# Reading changes in an antibody against a DUF2218 domain-containing protein

The target, a DUF2218 domain-containing protein from Actinomycetes: MPHHLLTAHADVATDAPARYAKQLLAHLGRKLEFTTHGATSTARIGDATAEVTIGDGVLTLRATSADEQGLATVEDVLGRHLESFGQRAGLVVTWVRTPTVDAEEPA

The starting antibody Fv: VH: QVQLVQSGAEVKKPGASVKVSCKAFGYTFTDYSMHWVRQAPGQGLEWVGDIHLIVDLTNYAQKFQGRVTMTRDTSISTAYMELSRLRSDDTAVYYCAREDHEYRGLDIWGQGTMVTVSS VL: DIQMTQSPSSVSASVGDRVTIACRASESVRNYLNWYQQRPGKAPQLLIYAASNLQSGVPSRFSGSGSGTDFTLTINSLQPEDFATYYCQQSKHSPLTFGGGTKLEIK

Folding the sequences together gives this model.
């Protein structure tokens, strides 16, 4: 059975996406090693992947993992910290899980 | 039999440090974050900080910045809080409590560790 | 920091009474609001999470309501074991903050 990845993303509207990305990456970077290519910064959390992408008026968070626990970990680490940094601006992180076509376990 | 078991009471002098342990039983330790909350005698609850047990990332309340260190040893399912440069107003019961990431509730608490700071 | 204001600070009531306890946040915490019960000499216990959901094992006479900044814990038909101190707590932003507590005493 092919190993299927679970994914989630959150598009966070803000007029300061680069500033919040900088705050988030600086804080998380104390323990995570982010590699930046263009507007996207990526780090591993265990076997899961965290991504932070700076867009026009939006900061996009992505989580990818082989299992639910890893996905939830990335969602919590990225989302909770961003909401705290954006407290005064009222930033809200709402995760959208991408349905997997055949991620369900074999019969 | 999900539970958190903390180390025993401590009596310290001002200026000393204390390290409190919190051992988890009956669940997968790293599935949750660990929080530390204190309660001075006759007072309310005060959040000290948290540690994410997989990432080892910490957040501390401002008043404890520079005096508190939270760590964990995942091989023995144990979290630690060390508070330095103790003063008399640090006298409190210190609790560890796990947080469910989905709803962010502190659903299991340790029994508490009394730390008394006196001359 | 988000300040949590509980009222009243104490209430005297009889077995069978209905009691309400209010909690106000200094800014929106959406539904990230928890209620705890603490009996004398014991650790707190989670009663209500996400504003209105009963923790497993909590009697149905307890209920929570509200969202945003204004929240209420209601205890219907008080029982002898309900005489304790109650705390609200927001979990939306670091630092996590608690209300000052409401001591529920037997009349």
């Amino acid at each position: 059975m092919p190993h299927h990845l679970l994914t989630a993303h959150a598009d966070v509207a803000t007029d300061a996406p680069a500033r919040y990305a900088k705050q988030l990456l600086a804080h998380l970077g104390r323990k995570l090693e982010f590699t930046t290519h263009g507007a996207t910064s990526t780090a591993r959390i265990g076997d899961a992947t965290a991504e932070v992408t700076i867009g026009d008026g939006v900061l996009t968070l992505r989580a990818t993992s082989a299992d639910e626990q890893g996905l939830a970990t990335v969602e919590d680490v990225l989302g909770r910290h961003l909401e705290s940094f954006g407290q005064r601006a009222g930033l809200v992180v709402t995760w959208v899980r991408t349905p997997t076509v055949d991620a369900e376990e074999p019969a | 039999q999900v539970q958190l078991v903390q180390s025993g009471a401590e009596v310290k002098k001002p200026g000393a440090s204390v390290k409190v342990s919190c051992k988890a039983f009956g669940y997968t330790f790293t599935d949750y974050s660990m929080h530390w909350v204190r309660q001075a005698p006759g007072q309310g609850l005060e959040w000290v900080g948290d540690i994410h047990l997989i990432v080892d990332l910490t957040n501390y309340a401002q008043k404890f910045q520079g005096r508190v260190t939270m760590t964990r040893d995942t091989s023995i399912s144990t979290a630690y809080m060390e508070l330095s440069r103790l003063r008399s107003d640090d006298t409190a019961v210190y609790y560890c409590a796990r947080e469910d990431h989905e709803y962010r509730g502190l659903d299991i608490w340790g029994q508490g560790t009394m730390v008394t700071v006196s001359s | 920091d988000i300040q949590m204001t509980q009222s009243p600070s104490s209430v005297s009531a009889s077995v069978g009474d209905r009691v309400t306890i209010a909690c106000r946040a200094s800014e929106s915490v959406r539904n990230y609001l928890n209620w705890y019960q603490q009996r004398p000499g014991k650790a707190p216990q989670l009663l209500i999470y996400a504003a209105s959901n009963l923790q497993s094992g909590v009697p149905s006479r307890f209920s929570g309501s509200g969202s945003g900044t204004d929240f209420t814990l209601t205890i219907n038909s008080l029982q002898p074991e309900d005489f304790a101190t109650y705390y609200c707590q927001q979990s939306k932003h670091s630092p996590l903050t608690f209300g000052g507590g409401t001591k529920l005493e037997i009349k």

The site is mostly helical, with nonpolar target residues L32, I45 and V77 and a charged stretch containing D76, R80 and E83. Antibody residues are marked heavy or light and numbered sequentially along each chain; unmarked residues belong to the target. All structures and outcomes here are model predictions, and experiments might show otherwise. Each candidate is compared with its parent, the best design so far.

## Heavy R104→K

Heavy R104, in CDR-H3, forms a salt bridge with E83 and lies against the similarly charged R80. Is lysine an upgrade for binding?

Prediction: No, it's a downgrade. The complex cannot be placed reliably, but the result suggests that positive charge alone does not replace arginine.

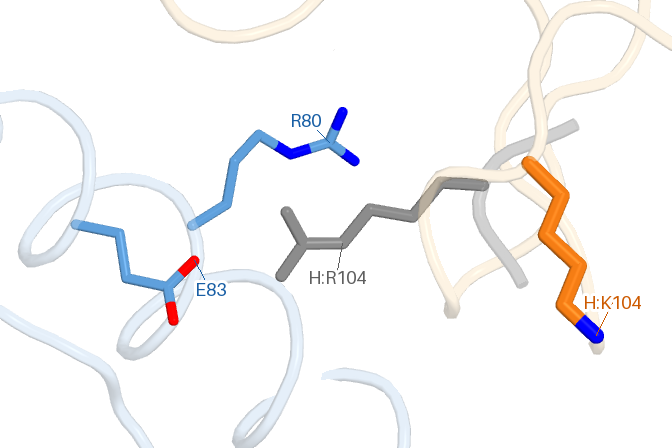
Heavy R104→K near R80 and E83, with the old side chain gray, the new one orange and target residues blue. The close-ups each come from a single predicted structure, whose polar contacts are dashed; only those that persist from model to model count as bonds in the text.

## Heavy R104→L

Leucine removes the charge that heavy R104 holds beside R80 and E83. True or false: this candidate no longer binds as well as the parent.

Prediction: True, it binds less well, and its placement is uncertain. Arginine's broad, hydrogen-bonding tip may be worth more than relief from repulsion with R80.

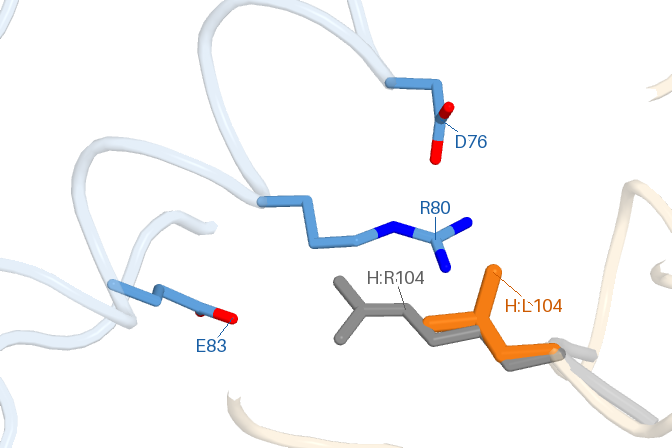
Heavy R104→L, overlaid on the parent's pose, near target D76, R80 and E83.

## Heavy H52→Q

Heavy H52, in CDR-H2, rests against V77. Does glutamine make a tighter or a looser binder?

Prediction: Looser. No dependable binding geometry emerges. A flexible amide may cover V77 less well than a ring.

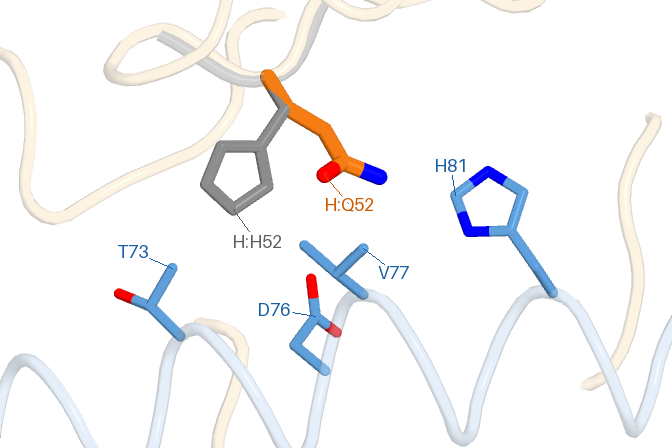
Heavy H52→Q, overlaid on the parent's pose, near target D76, V77 and H81.

## Heavy I54→T / heavy N59→P / light R30→L

Heavy I54 grazes I45 and T73, heavy N59 hydrogen-bonds to H27 and H81, and light R30 pairs with E83 and touches V92. Do these changes enhance binding?

Prediction: No, they reduce it, leaving the pose unresolved. Proline and leucine cannot make the old polar contacts, though no single change can be blamed.

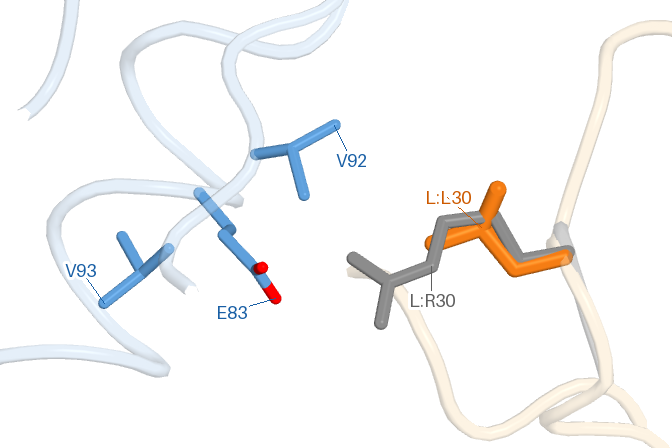
Light R30→L, overlaid on the parent's pose, near target E83, V92 and V93.

## Heavy V55→G / heavy E102→R / light S94→L

Heavy V55 touches L32 and I45, heavy E102 has no consistent partner, and the backbone of light S94 hydrogen-bonds to S84. Is this trio an upgrade?

Prediction: Yes, a large one, and it becomes the parent. Light L94 keeps the backbone bond and packs against R80 and H81, while heavy R102 reaches Q69 and A72. Heavy G55 only brushes the target, and heavy I54 settles against L32. The added packing may outweigh lost salt bridges from heavy D56 to K31 and heavy R104 to E83, but the credit cannot be divided.

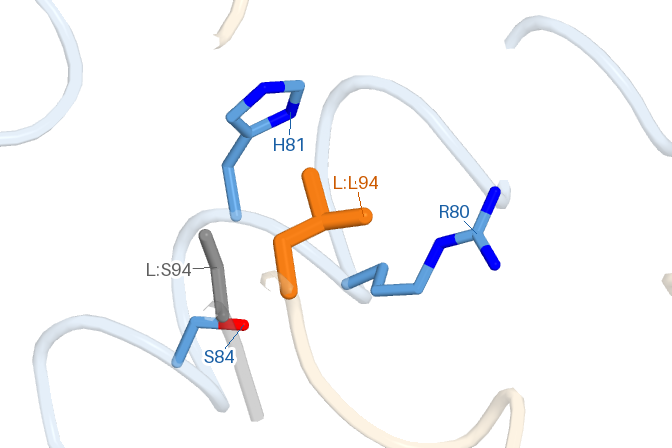
Light S94→L beside target R80, H81 and S84.

## Heavy H101→R

Heavy H101, in CDR-H3, touches T73 and D76 and hydrogen-bonds to the latter. True or false: arginine here weakens binding.

Prediction: False; it binds about as well, and the parent stays. New hydrogen bonds to T73 and the Q69 backbone may offset the lost contacts.

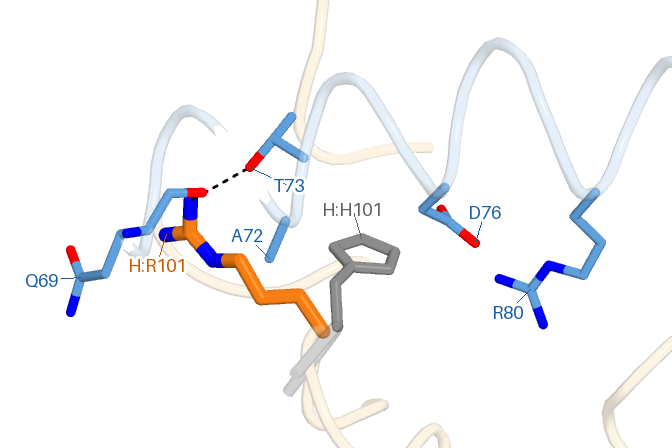
Heavy H101→R beside target Q69, T73 and D76.

## Heavy D31→E

Heavy D31, in CDR-H1, hydrogen-bonds to Q69 through its backbone. Is the glutamate candidate tighter or looser?

Prediction: Neither; affinity roughly matches the parent, which is kept. The backbone bond survives the longer side chain, although heavy H52 loses a hydrogen bond to D76.

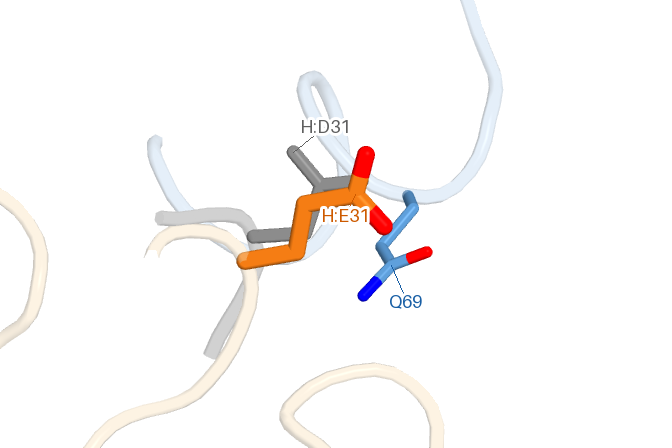
Heavy D31→E beside target Q69.

## Heavy D31→N

Asparagine keeps the size of heavy D31, next to Q69, but removes its charge. Does it enhance binding?

Prediction: No, it reduces binding. The same bonds are kept and lost as with glutamate, so contacts do not explain the difference. Negative charge may matter here.

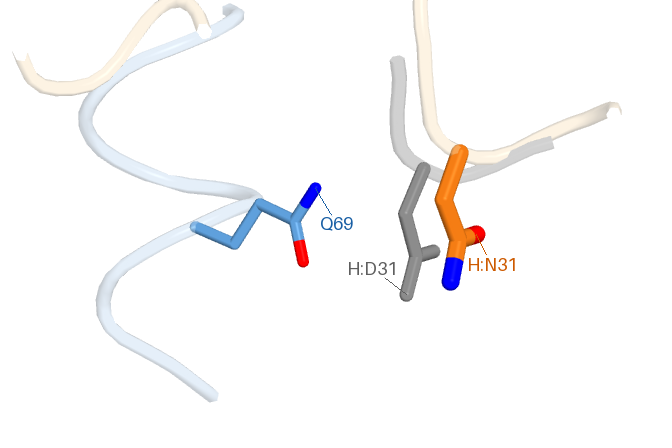
Heavy D31→N beside target Q69.

## Heavy I54→L / heavy L57→F / light K92→R

Heavy I54 nestles among L32, I45, T73, V74 and V77, and heavy L57 among H27, L28, K31 and H81. Light K92 skims R80 and E83. Is this combination an upgrade?

Prediction: No, it's a large downgrade. Heavy L54 loses T73 and V74, heavy F57 loses H81, and light R92 makes only glancing contact. The reshaped CDR-H2 side chains may fit poorly, though neither is tested alone.

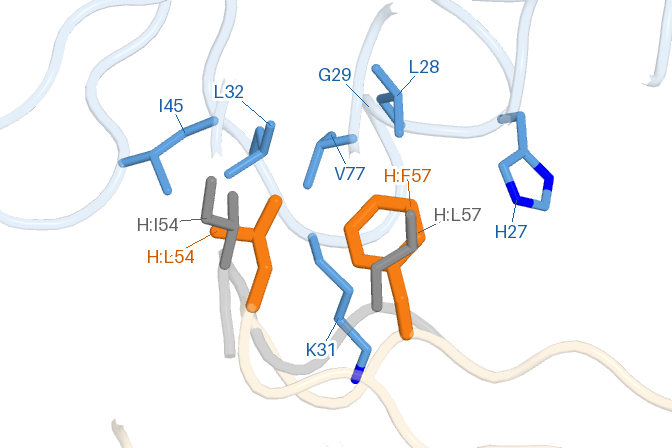
Heavy I54→L / heavy L57→F near target H27, L28, K31, L32, I45 and V77.

## Heavy N59→H / light E27→N / light H93→Q

Heavy N59 hydrogen-bonds to H27 and H81, and light E27 to Q87. Light H93 lies against E83, S84 and Q87. True or false: this candidate binds less well than the parent.

Prediction: True. Heavy H59 keeps both bonds, but light N27 disengages, and light Q93 bonds to Q87 while leaving E83 and S84. Heavy H52 also loses D76 and V77, so the cost may be spread across both chains.

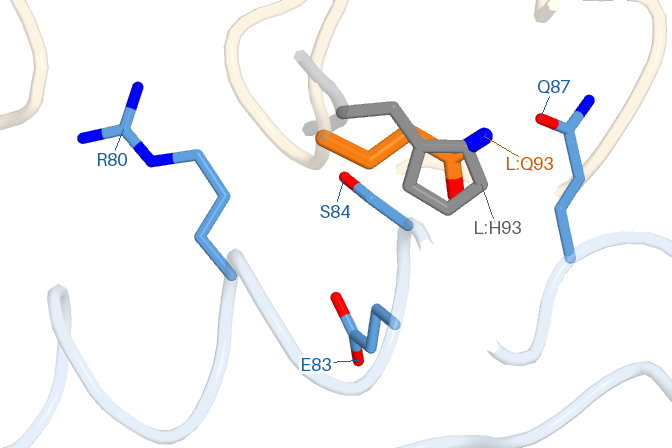
Light H93→Q beside target E83, S84 and Q87.

## Heavy L57→H

Heavy L57 sits against H27, L28, K31 and H81. Does histidine make binding tighter or looser?

Prediction: Much looser. The ring keeps H27 and K31 but loses L28 and H81. This spot probably suits a branched, nonpolar side chain better than a flat, polar one.

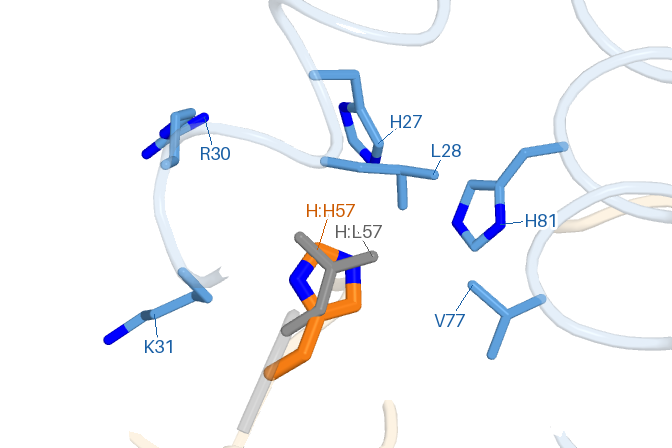
Heavy L57→H among target H27, L28, K31 and H81.

## Heavy R104→T / light S91→G / light L94→S

All three parent residues contact R80. Heavy R104 also pairs with D76, and light L94 meets H81 and S84. Do smaller side chains enhance binding?

Prediction: No, they reduce it sharply, and no trustworthy pose remains. Together the changes probably strip away too much support around R80.

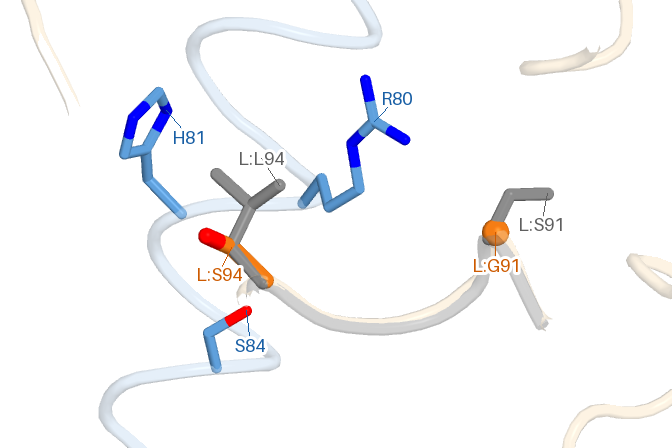
Light S91→G / light L94→S, overlaid on the parent's pose, near target R80, H81 and S84.

## Heavy L53→Y / heavy I54→W / heavy R104→T

Heavy L53 touches T73, heavy I54 occupies the patch around L32 and V77, and heavy R104 meets D76 and R80. Is this set an upgrade?

Prediction: No, it's a large downgrade. Heavy Y53 keeps T73, but heavy W54 loses T73 and V74, and heavy T104 touches R80 without bridging to D76. Both bulk and the missing salt bridge could contribute.

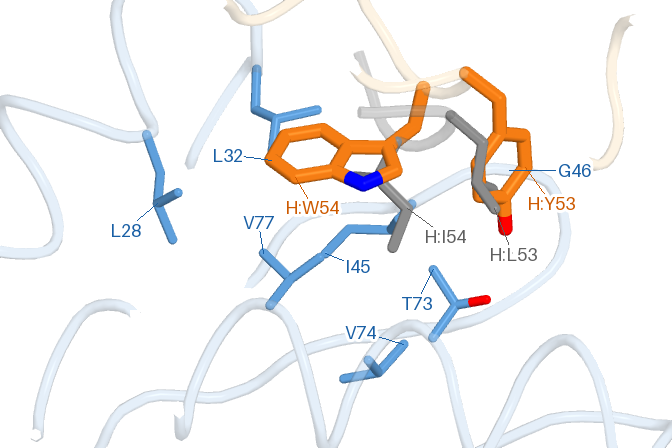
Heavy L53→Y / heavy I54→W near target L32, I45, T73, V74 and V77.

## Heavy Y32→H

Heavy Y32, in CDR-H1, makes only faint contact with Q69. True or false: with histidine, binding falls below the parent's.

Prediction: True, by a wide margin. Histidine finds no lasting partner, heavy D31 loses its bond to Q69, and heavy I54 leaves V74. Tyrosine's direct contact hardly explains so large an effect; it may brace the neighboring loops.

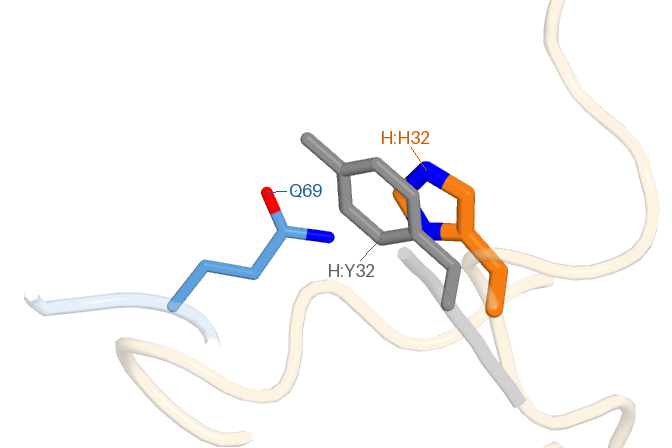
Heavy Y32→H near target Q69.

## Light E27→N

Light E27, in CDR-L1, rests on Q87 and hydrogen-bonds to it. Does asparagine alone give a tighter or a looser binder?

Prediction: Neither; affinity is about the same, and the parent stays. Asparagine only grazes Q87, suggesting that this hydrogen bond contributes little.

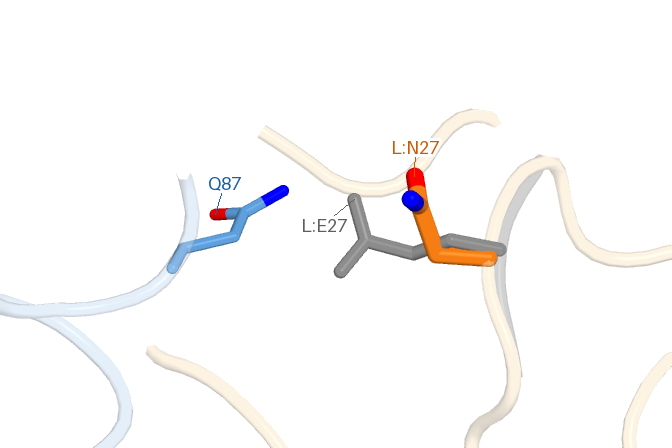
Light E27→N near target Q87.

## Light K92→R

Light K92, in CDR-L3, scarcely reaches R80 and E83. Does arginine alone enhance binding?

Prediction: Yes, and this candidate becomes the parent. Arginine forms a salt bridge with E83 and a hydrogen bond to the L91 backbone, plausibly because its forked tip can serve both. The earlier trio containing this change therefore probably suffered from its heavy-chain changes.

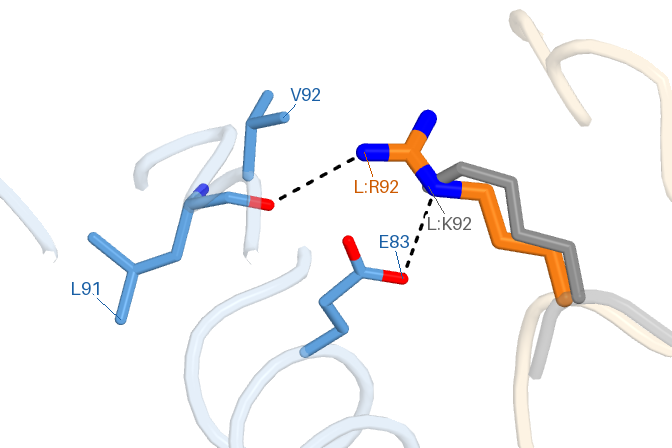
Light K92→R beside target E83, L91 and V92.

## Light S91→W

Light S91 hydrogen-bonds to R80 through its backbone. Is tryptophan an upgrade?

Prediction: No, it's a large downgrade. The binding geometry becomes uncertain, perhaps because the bulky ring crowds the space around R80.

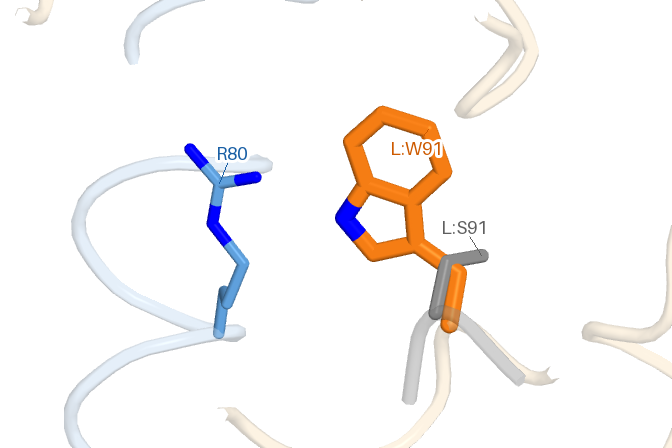
Light S91→W near target R80.

## Heavy H52→Y

In the current parent, heavy H52 touches V77. True or false: with tyrosine, the antibody no longer binds as well.

Prediction: False; it binds better, and the change is kept. Tyrosine hydrogen-bonds to D76 and packs against D76, V77 and H81. Nearby, heavy I54 gains G46 and loses L32. Given glutamine's poorer result, a ring with a polar tip seems to suit this position.

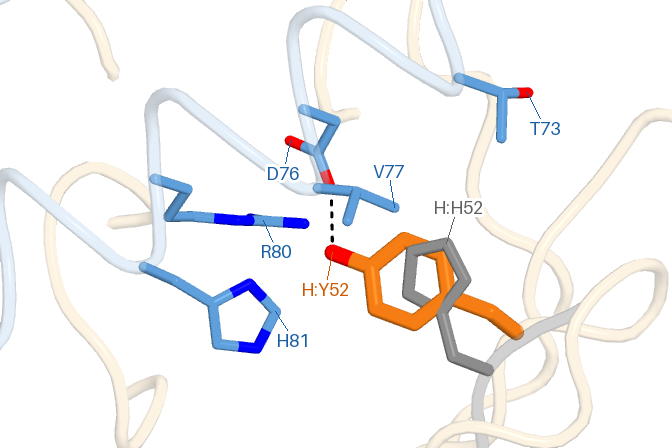
Heavy H52→Y beside target D76, V77 and H81.

## What the predictions favor

The best design carries heavy H52→Y / heavy V55→G / heavy E102→R / light K92→R / light S94→L and is predicted to bind far better than the start.

Its sequence: VH: QVQLVQSGAEVKKPGASVKVSCKAFGYTFTDYSMHWVRQAPGQGLEWVGDIYLIGDLTNYAQKFQGRVTMTRDTSISTAYMELSRLRSDDTAVYYCAREDHRYRGLDIWGQGTMVTVSS VL: DIQMTQSPSSVSASVGDRVTIACRASESVRNYLNWYQQRPGKAPQLLIYAASNLQSGVPSRFSGSGSGTDFTLTINSLQPEDFATYYCQQSRHLPLTFGGGTKLEIK

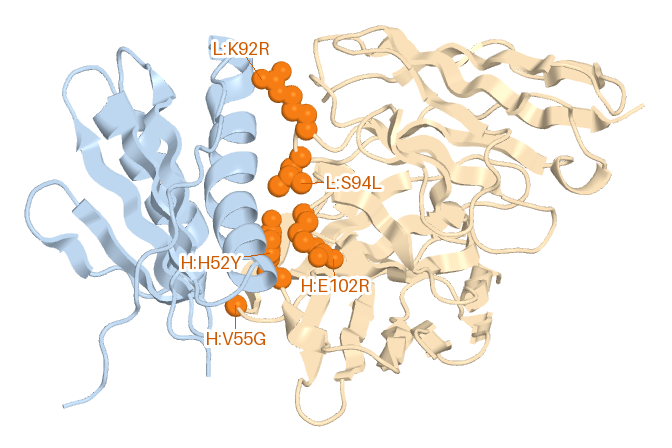
The whole final complex, with the target pale blue, the antibody pale orange and side chains that differ from the start as orange spheres.

Along the target's charged helix, the predictions favor tyrosine at heavy 52 and arginine at heavy 104 to meet D76, and arginine at light 92 to meet E83. R80 is surrounded by acidic heavy E99, small light S91 and nonpolar light L94, although that leucine's benefit is seen only alongside heavy G55 and heavy R102.

On the neighboring patch, they favor branched, nonpolar heavy I54 and heavy L57 against I45 and L28 respectively, with heavy N59 hydrogen-bonding to H27 and H81. Tyrosine at heavy 32 and an acid at heavy 31 are also preferred, while light 27 and heavy 101 tolerate the single changes tried.

The predictions argue against replacing heavy R104, adding bulk at light 91, or putting a ring at heavy 57.